Designing a small binder for the core-binding domain of XerC

A lone histidine sits among lysines, arginines and a few uncharged residues on a mostly helical patch of our target, the core-binding domain of the tyrosine recombinase XerC from Natranaerobius thermophilus. All structures and outcomes here are computed, and no binding measurement backs them.

The target sequence: MRNELLDFLEFLKGEKNLSHYTVDNYYKDLTQAENFFNEQFELYQWDEVTHKHIRHFLAYLKDKNYEKSTTARKLSAIRSLFKFLT

The starting design, a helical minibinder of 94 residues: MSALEEYKEARASLFEASIEASFIKLRLLLRIGASREELEEFRDDVDELQKAFDEFFIFVLDNEEELPEEYERFFDKMEERFDVLDEVFDRVLQ

The two are predicted to dock like this:
């Protein structure tokens, strides 16, 4: 999980030339998702993450009272990572 | 049926139609030999559709204590359809 996440961040910095601030937000959002999947489902590979697991993550964020816009940003980050890994 | 339920059903129907229209447009663009730039622009349009779908999904989750089975099936179907679109884009834009 972590190596793929770091590869994605290097891709964002180098190939997409995104700002340090934007890359840092991706890092934070994806690290939170990684920790959730590790801790709640014992998932250690991004290809083990299903749409059902993502729904549990969104429910978790709702229970933590994240704003809808913040939840949407975190979901968008996950989808961007999956598109990079596919 | 409540106004909220009518709204959710109308939005779900629109998303179903929009993704099917996206498959049709992709087939058309491929048949007419659309350029890489045109295909990438259309992929951006599909990405925007997916973002709007995600916001709708979060809206439905916020309105429900538990997601009804019909919405679970709907979201499963939509996620699969978006995945297939992404696979086609990956293949043709390789």

Its second and third helices face the patch. Each variant edits the best design so far and is compared with it.

In the starting design, binder Leu61 rests against target Leu58, and its backbone hydrogen-bonds to target Lys62. Binder Phe75 grazes target Arg55, while Ser18, in the binder's first helix, has no steady contact. What do S18A, L61V and F75L do together?

Prediction: The variant ranks lower, and the model cannot place it reliably on the target. The loss cannot yet be assigned to any one edit.

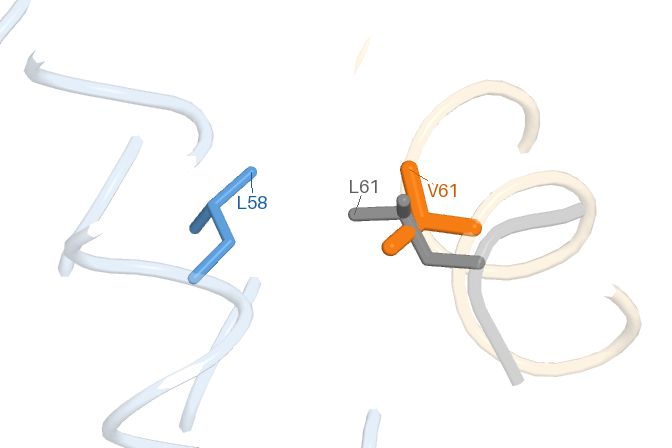
L61V beside target Leu58, with the old side chain gray, the new one orange and target residues blue, as in all the close-ups. In every panel, a dashed line is a polar contact in that particular model; the text counts only contacts that most of the models share.

Binder Asp62 lies against target Lys68 and forms a salt bridge with it. In the binder's loop, Glu64 makes a backbone hydrogen bond to target Lys62, and further along Glu72 brushes target Arg55. How does a variant with D62P, E64D and E72S fare?

Prediction: The set is damaging, leaving no dependable pose. Proline removes a charge and tends to disrupt helices, making D62P a plausible but unproven cause.

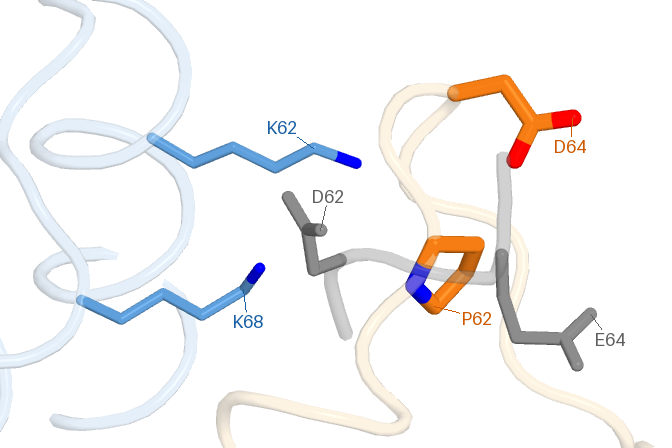
D62P and E64D near target Lys62 and Lys68.

What happens with L61V alone, at the binder leucine that meets target Leu58 and Lys62?

Prediction: It ranks lower, with its placement uncertain. Valine is shorter and less suited to a helix, so it may fail to reach target Leu58 or may shift the backbone. This edit could explain the first variant's result.

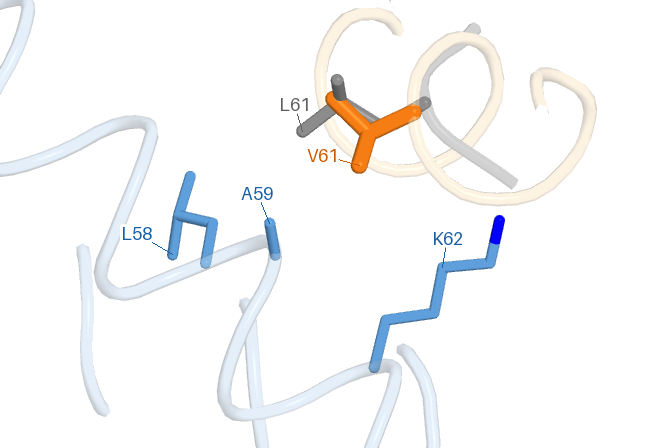
L61V with target Leu58, Ala59 and Lys62.

Binder Glu72 makes only slight contact with target Arg55. What if E72D shortens it while keeping the charge?

Prediction: The edit is tolerated, ranking about level, and is not kept. Asp72 forms salt bridges with target Lys52 and Arg55, so new contacts do not guarantee a higher rank.

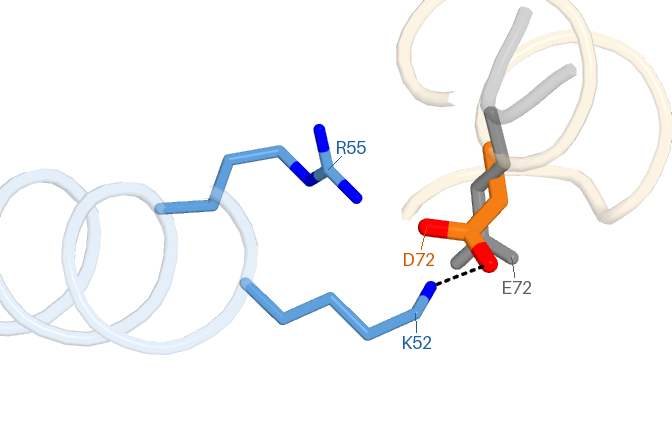
E72D with target Lys52 and Arg55.

Binder Glu79 leans on target His51, hydrogen-bonds to it and forms a salt bridge with target Arg79. How does E79N, a shorter and neutral replacement, compare?

Prediction: This variant ranks lower and has no trustworthy pose. In this setting, the negative charge near the target's arginines is probably hard to spare.

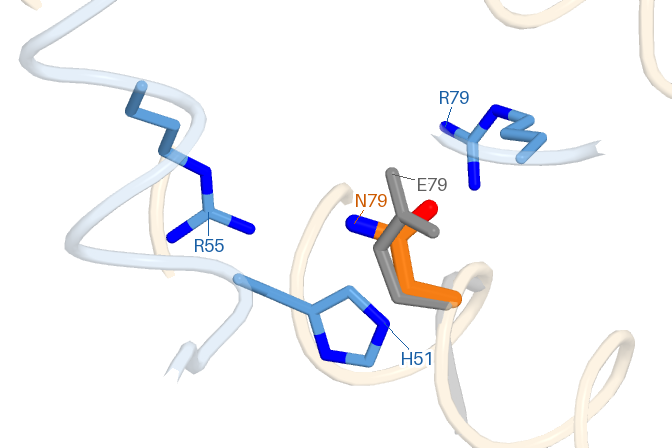
E79N among target His51, Arg55 and Arg79.

Binder Phe57 lies against target Arg55 and Leu58, binder Asp76 forms salt bridges with target Lys52 and Arg55, and binder Asp86 skims target Lys83. What follows from F57W, D76S and D86E?

Prediction: Together they are damaging, and no clear binding arrangement emerges. Tryptophan may crowd the interface and serine cannot form salt bridges, but the effects are not separated.

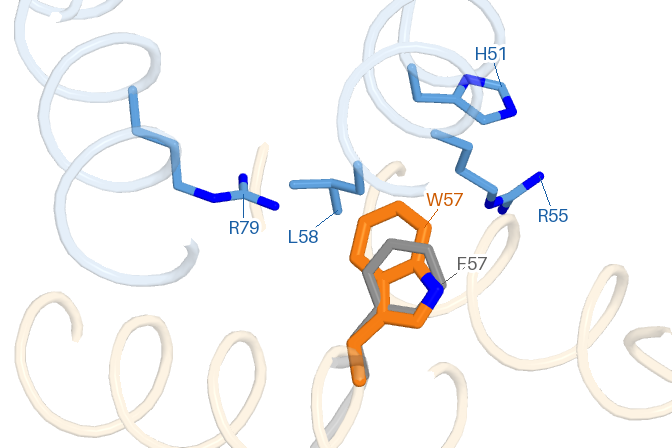
F57W with target His51, Arg55, Leu58 and Arg79.

Binder Asp83 hydrogen-bonds to target His51, while binder Glu55 and Asp86 only brush target Ala72 and Lys83, respectively. Where do E55Q, D83N and D86G leave the design?

Prediction: It ranks lower, without a reliable pose. Each edit removes negative charge opposite a positive surface, and glycine may also loosen the helix.

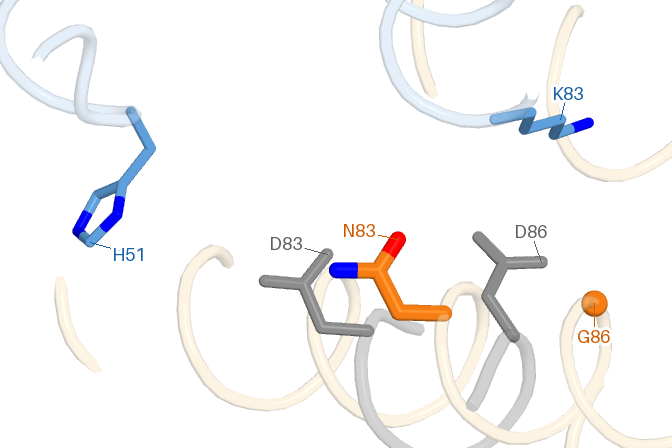
D83N and D86G near target His51 and Lys83.

What does D86F do, putting an aromatic ring where the binder's aspartate grazes target Lys83?

Prediction: The edit is tolerated, with about the same rank, and is not kept. Phe86 finds no steady partner, and other contacts shift. Binder Asp54 gains a hydrogen bond to target His51, for example, while binder Leu61 loses its packing against target Leu58. The gains and losses may cancel.

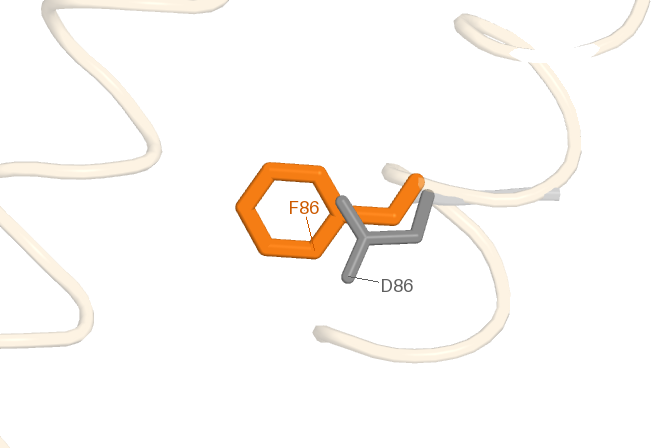
D86F, with no target residue near enough to be drawn.

Binder Phe75 is only just in contact with target Arg55. How does F75L fare by itself?

Prediction: It is advantageous, and the variant becomes the best design so far. Leu75 nestles against target Arg55, perhaps because leucine fits along the arginine's hydrocarbon stem better than a rigid ring. In the first variant, L61V probably masked this benefit.

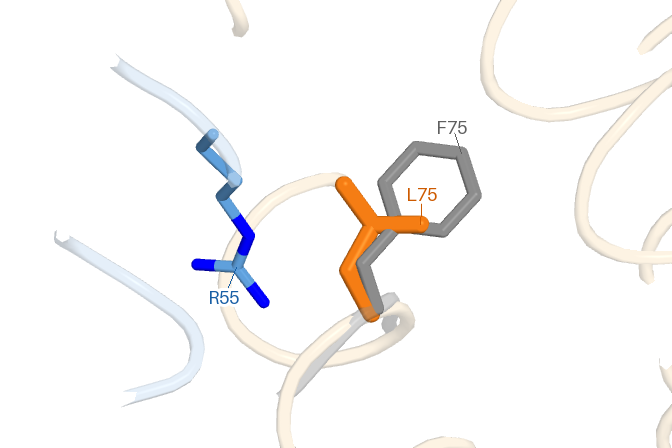
F75L beside target Arg55.

With Leu75 in place, binder Glu79 touches target His51 and pairs with target Arg55. Binder Asp47 forms a salt bridge with target Lys83, and binder Ile58 sits against target Lys68, Thr71 and Ala72. What is the effect of D47Q, I58Y and E79L?

Prediction: The variant ranks far lower and cannot be placed with confidence. Lost charges could be responsible, as could a tyrosine too bulky for the isoleucine's space.

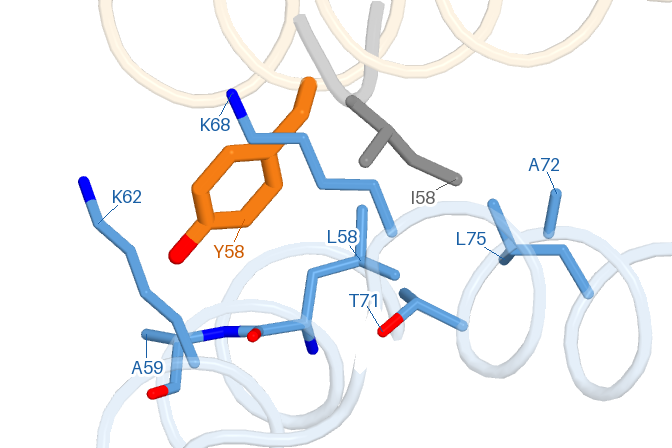
I58Y with nearby target residues, including Lys68, Thr71 and Ala72.

What about D47Q alone, putting a neutral amide at the binder position that pairs with target Lys83?

Prediction: This is severely damaging, again with no dependable pose. The salt bridge probably anchors this end of the binder's second helix. D47Q could account for the previous result, so that variant says little about I58Y or E79L.

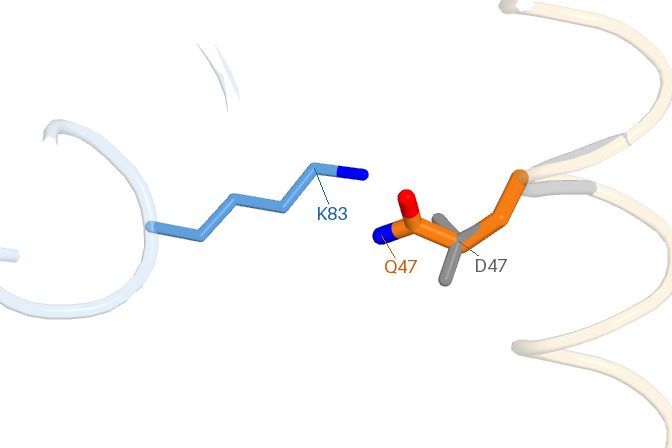
D47Q beside target Lys83.

Binder Asp47 pairs with target Lys83, binder Leu61 meets target Leu58 and Lys62, and binder Glu72 now forms a salt bridge with target Lys52. How do D47P, L61Y and E72D compare?

Prediction: They rank far lower, and the pose is unresolved. Since E72D was tolerated earlier, suspicion falls on the proline, which removes the charge at position 47, and on the large tyrosine.

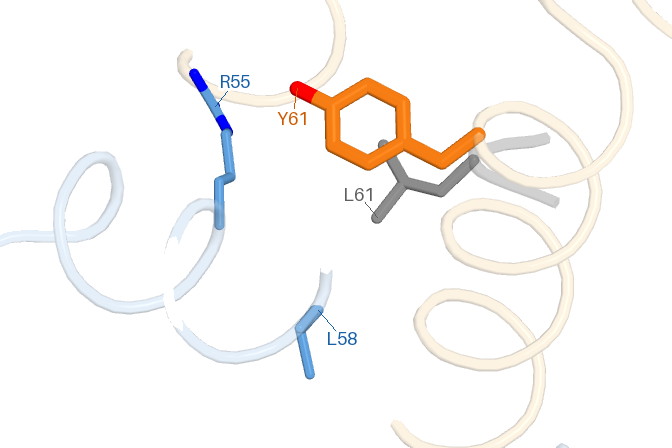
L61Y near target Arg55 and Leu58.

Binder Asp54 lies against target Leu75 and Arg79, forming a salt bridge with the arginine. Binder Ile58 covers target Lys68, Thr71 and Ala72, and binder Asp83 hydrogen-bonds to target His51. What comes of D54E, I58P and D83S?

Prediction: The combination is highly damaging and yields no reliable placement. A proline within the binder's second helix is a likely cause, though the other edits may contribute.

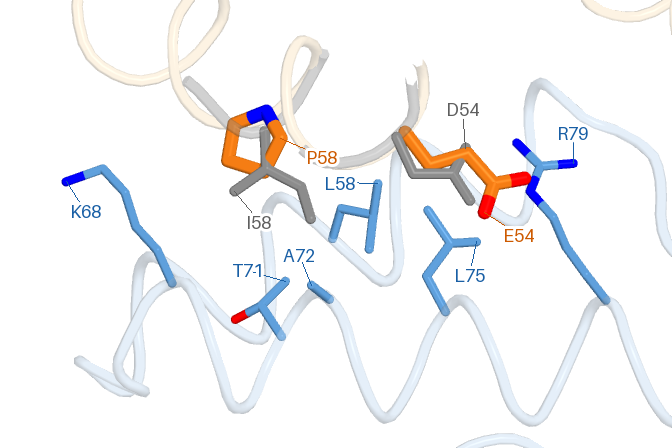
D54E and I58P facing target Leu58, Lys68, Thr71, Ala72, Leu75 and Arg79.

The binder's loop residue Glu64 now merely brushes target Lys62. What does reversing its charge with E64K do?

Prediction: The variant ranks far lower, with no settled pose. So slight a contact does not explain the drop, but repulsion from the target's lysines might.

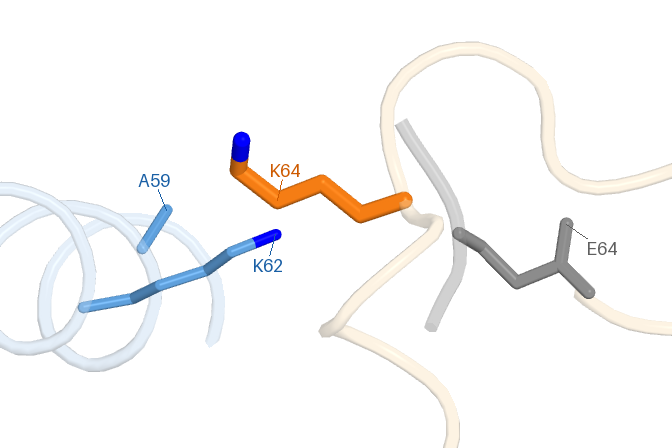
E64K near target Ala59 and Lys62.

Binder Asp86 still only grazes target Lys83. How does D86F fare in the design that carries Leu75?

Prediction: Here it is advantageous and joins the best design so far. Phe86 now rests against target Lys83, whose long side chain can suit an aromatic ring. Leu75 may have adjusted the fit enough to allow a contact that was absent before.

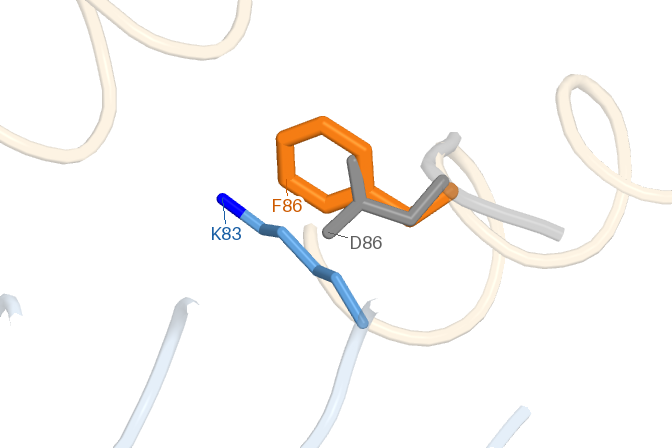
D86F beside target Lys83.

Binder Asp76 forms a salt bridge with target Arg55. What happens when D76Q makes it longer and neutral?

Prediction: The edit is severely damaging, and the model finds no convincing pose. The negative charge probably matters here, which also fits the earlier result for the variant containing D76S.

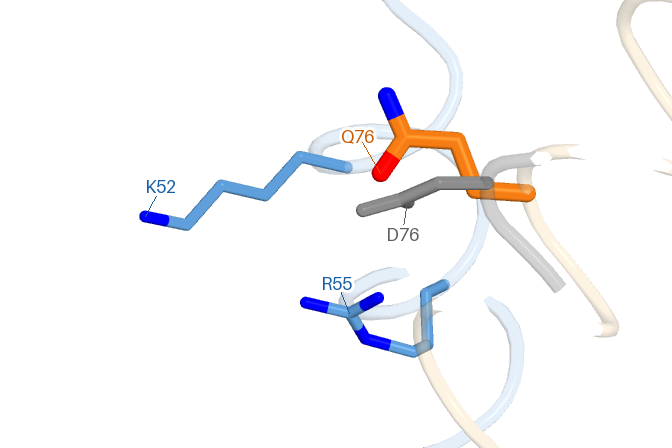
D76Q with target Lys52 and Arg55.

Binder Phe57 lies against target Arg55 and Leu58. Binder Glu79 touches target His51 and pairs with target Arg79, and binder Asp90 hydrogen-bonds to target Thr86. What do F57E, E79N and D90A do together?

Prediction: The variant ranks far higher, and all three edits enter the best design so far. Glu57 forms salt bridges with target Arg55 and Arg79 while still touching target Leu58. Asn79 stays against target His51 and hydrogen-bonds to target Arg79, and Ala90 only skims target Thr86.

Elsewhere, binder Leu61 gains packing against target Arg55, and binder Glu72 pairs with target Lys52. Binder Asp54 loses its packing against target Arg79, and binder Glu64 its backbone bond to target Lys62. E79N was damaging alone in the starting design, so Glu57 may supply the charge that Asn79 gives up, but no variant isolates the source of the gain.

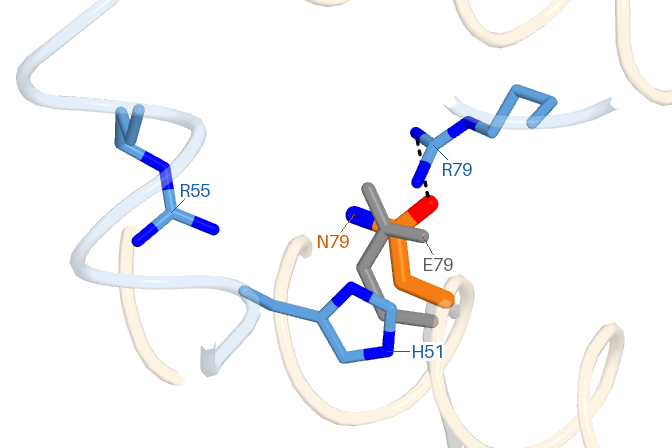
E79N among target His51, Arg55 and Arg79.

Binder Glu72 now forms salt bridges with target Lys52 and Arg55. What does E72D do in this setting?

Prediction: It is tolerated, leaving the rank about unchanged, and is not kept. Asp72 holds the same partners, and binder Glu64 regains its backbone bond to target Lys62. Either acid seems able to serve here.

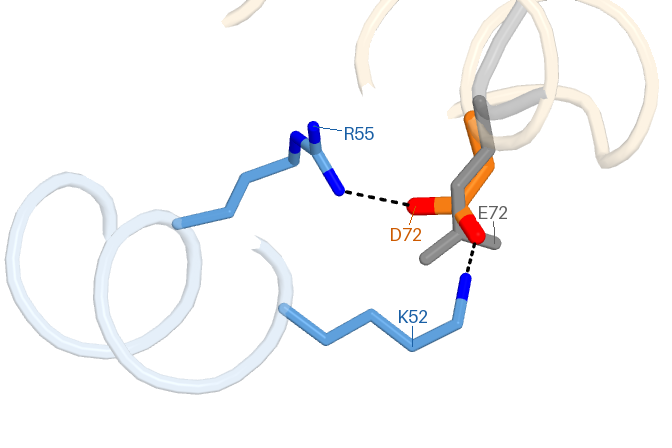
E72D with target Lys52 and Arg55.

The best design overall carries F57E, F75L, E79N, D86F and D90A. It ranks far higher than the start, and its predicted interface is confident.

Its sequence: MSALEEYKEARASLFEASIEASFIKLRLLLRIGASREELEEFRDDVDELQKAFDEFEIFVLDNEEELPEEYERFLDKMNERFDVLFEVFARVLQ

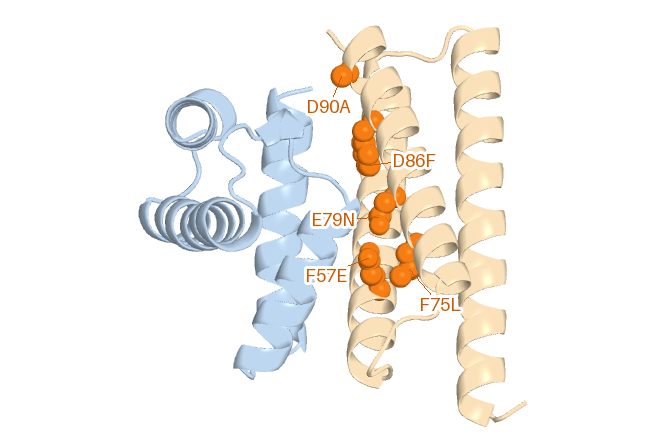
The whole final complex, with the target pale blue, the binder pale orange and side chains that differ from the start as orange spheres.

For this target, the predictions favor an acidic face with well-fitted hydrophobic side chains. The clearest charge preferences are binder Asp47 opposite target Lys83 and binder Asp76 opposite target Lys52 and Arg55, with either acid at binder position 72. Binder Asp54 and Asp62 pair with target Arg79 and Lys68, and binder Gln50 and Asp83 hydrogen-bond to target Lys83 and His51, though none of these was edited alone. Binder Glu57 between the target's arginines is favored in company with Asn79 and Ala90.

For packing, the predictions favor binder Leu61 against target Leu58, binder Leu75 against target Arg55 and, once that leucine is present, binder Phe86 against target Lys83. Binder Ile58 remains against target Lys68, Thr71 and Ala72. They disfavor valine at binder position 61, lysine at 64, glutamine at 47 or 76, and removing the charge at 79 with no nearby replacement. Helix prolines and larger aromatics at 57, 58 or 61 also look risky, although they appear only alongside other edits.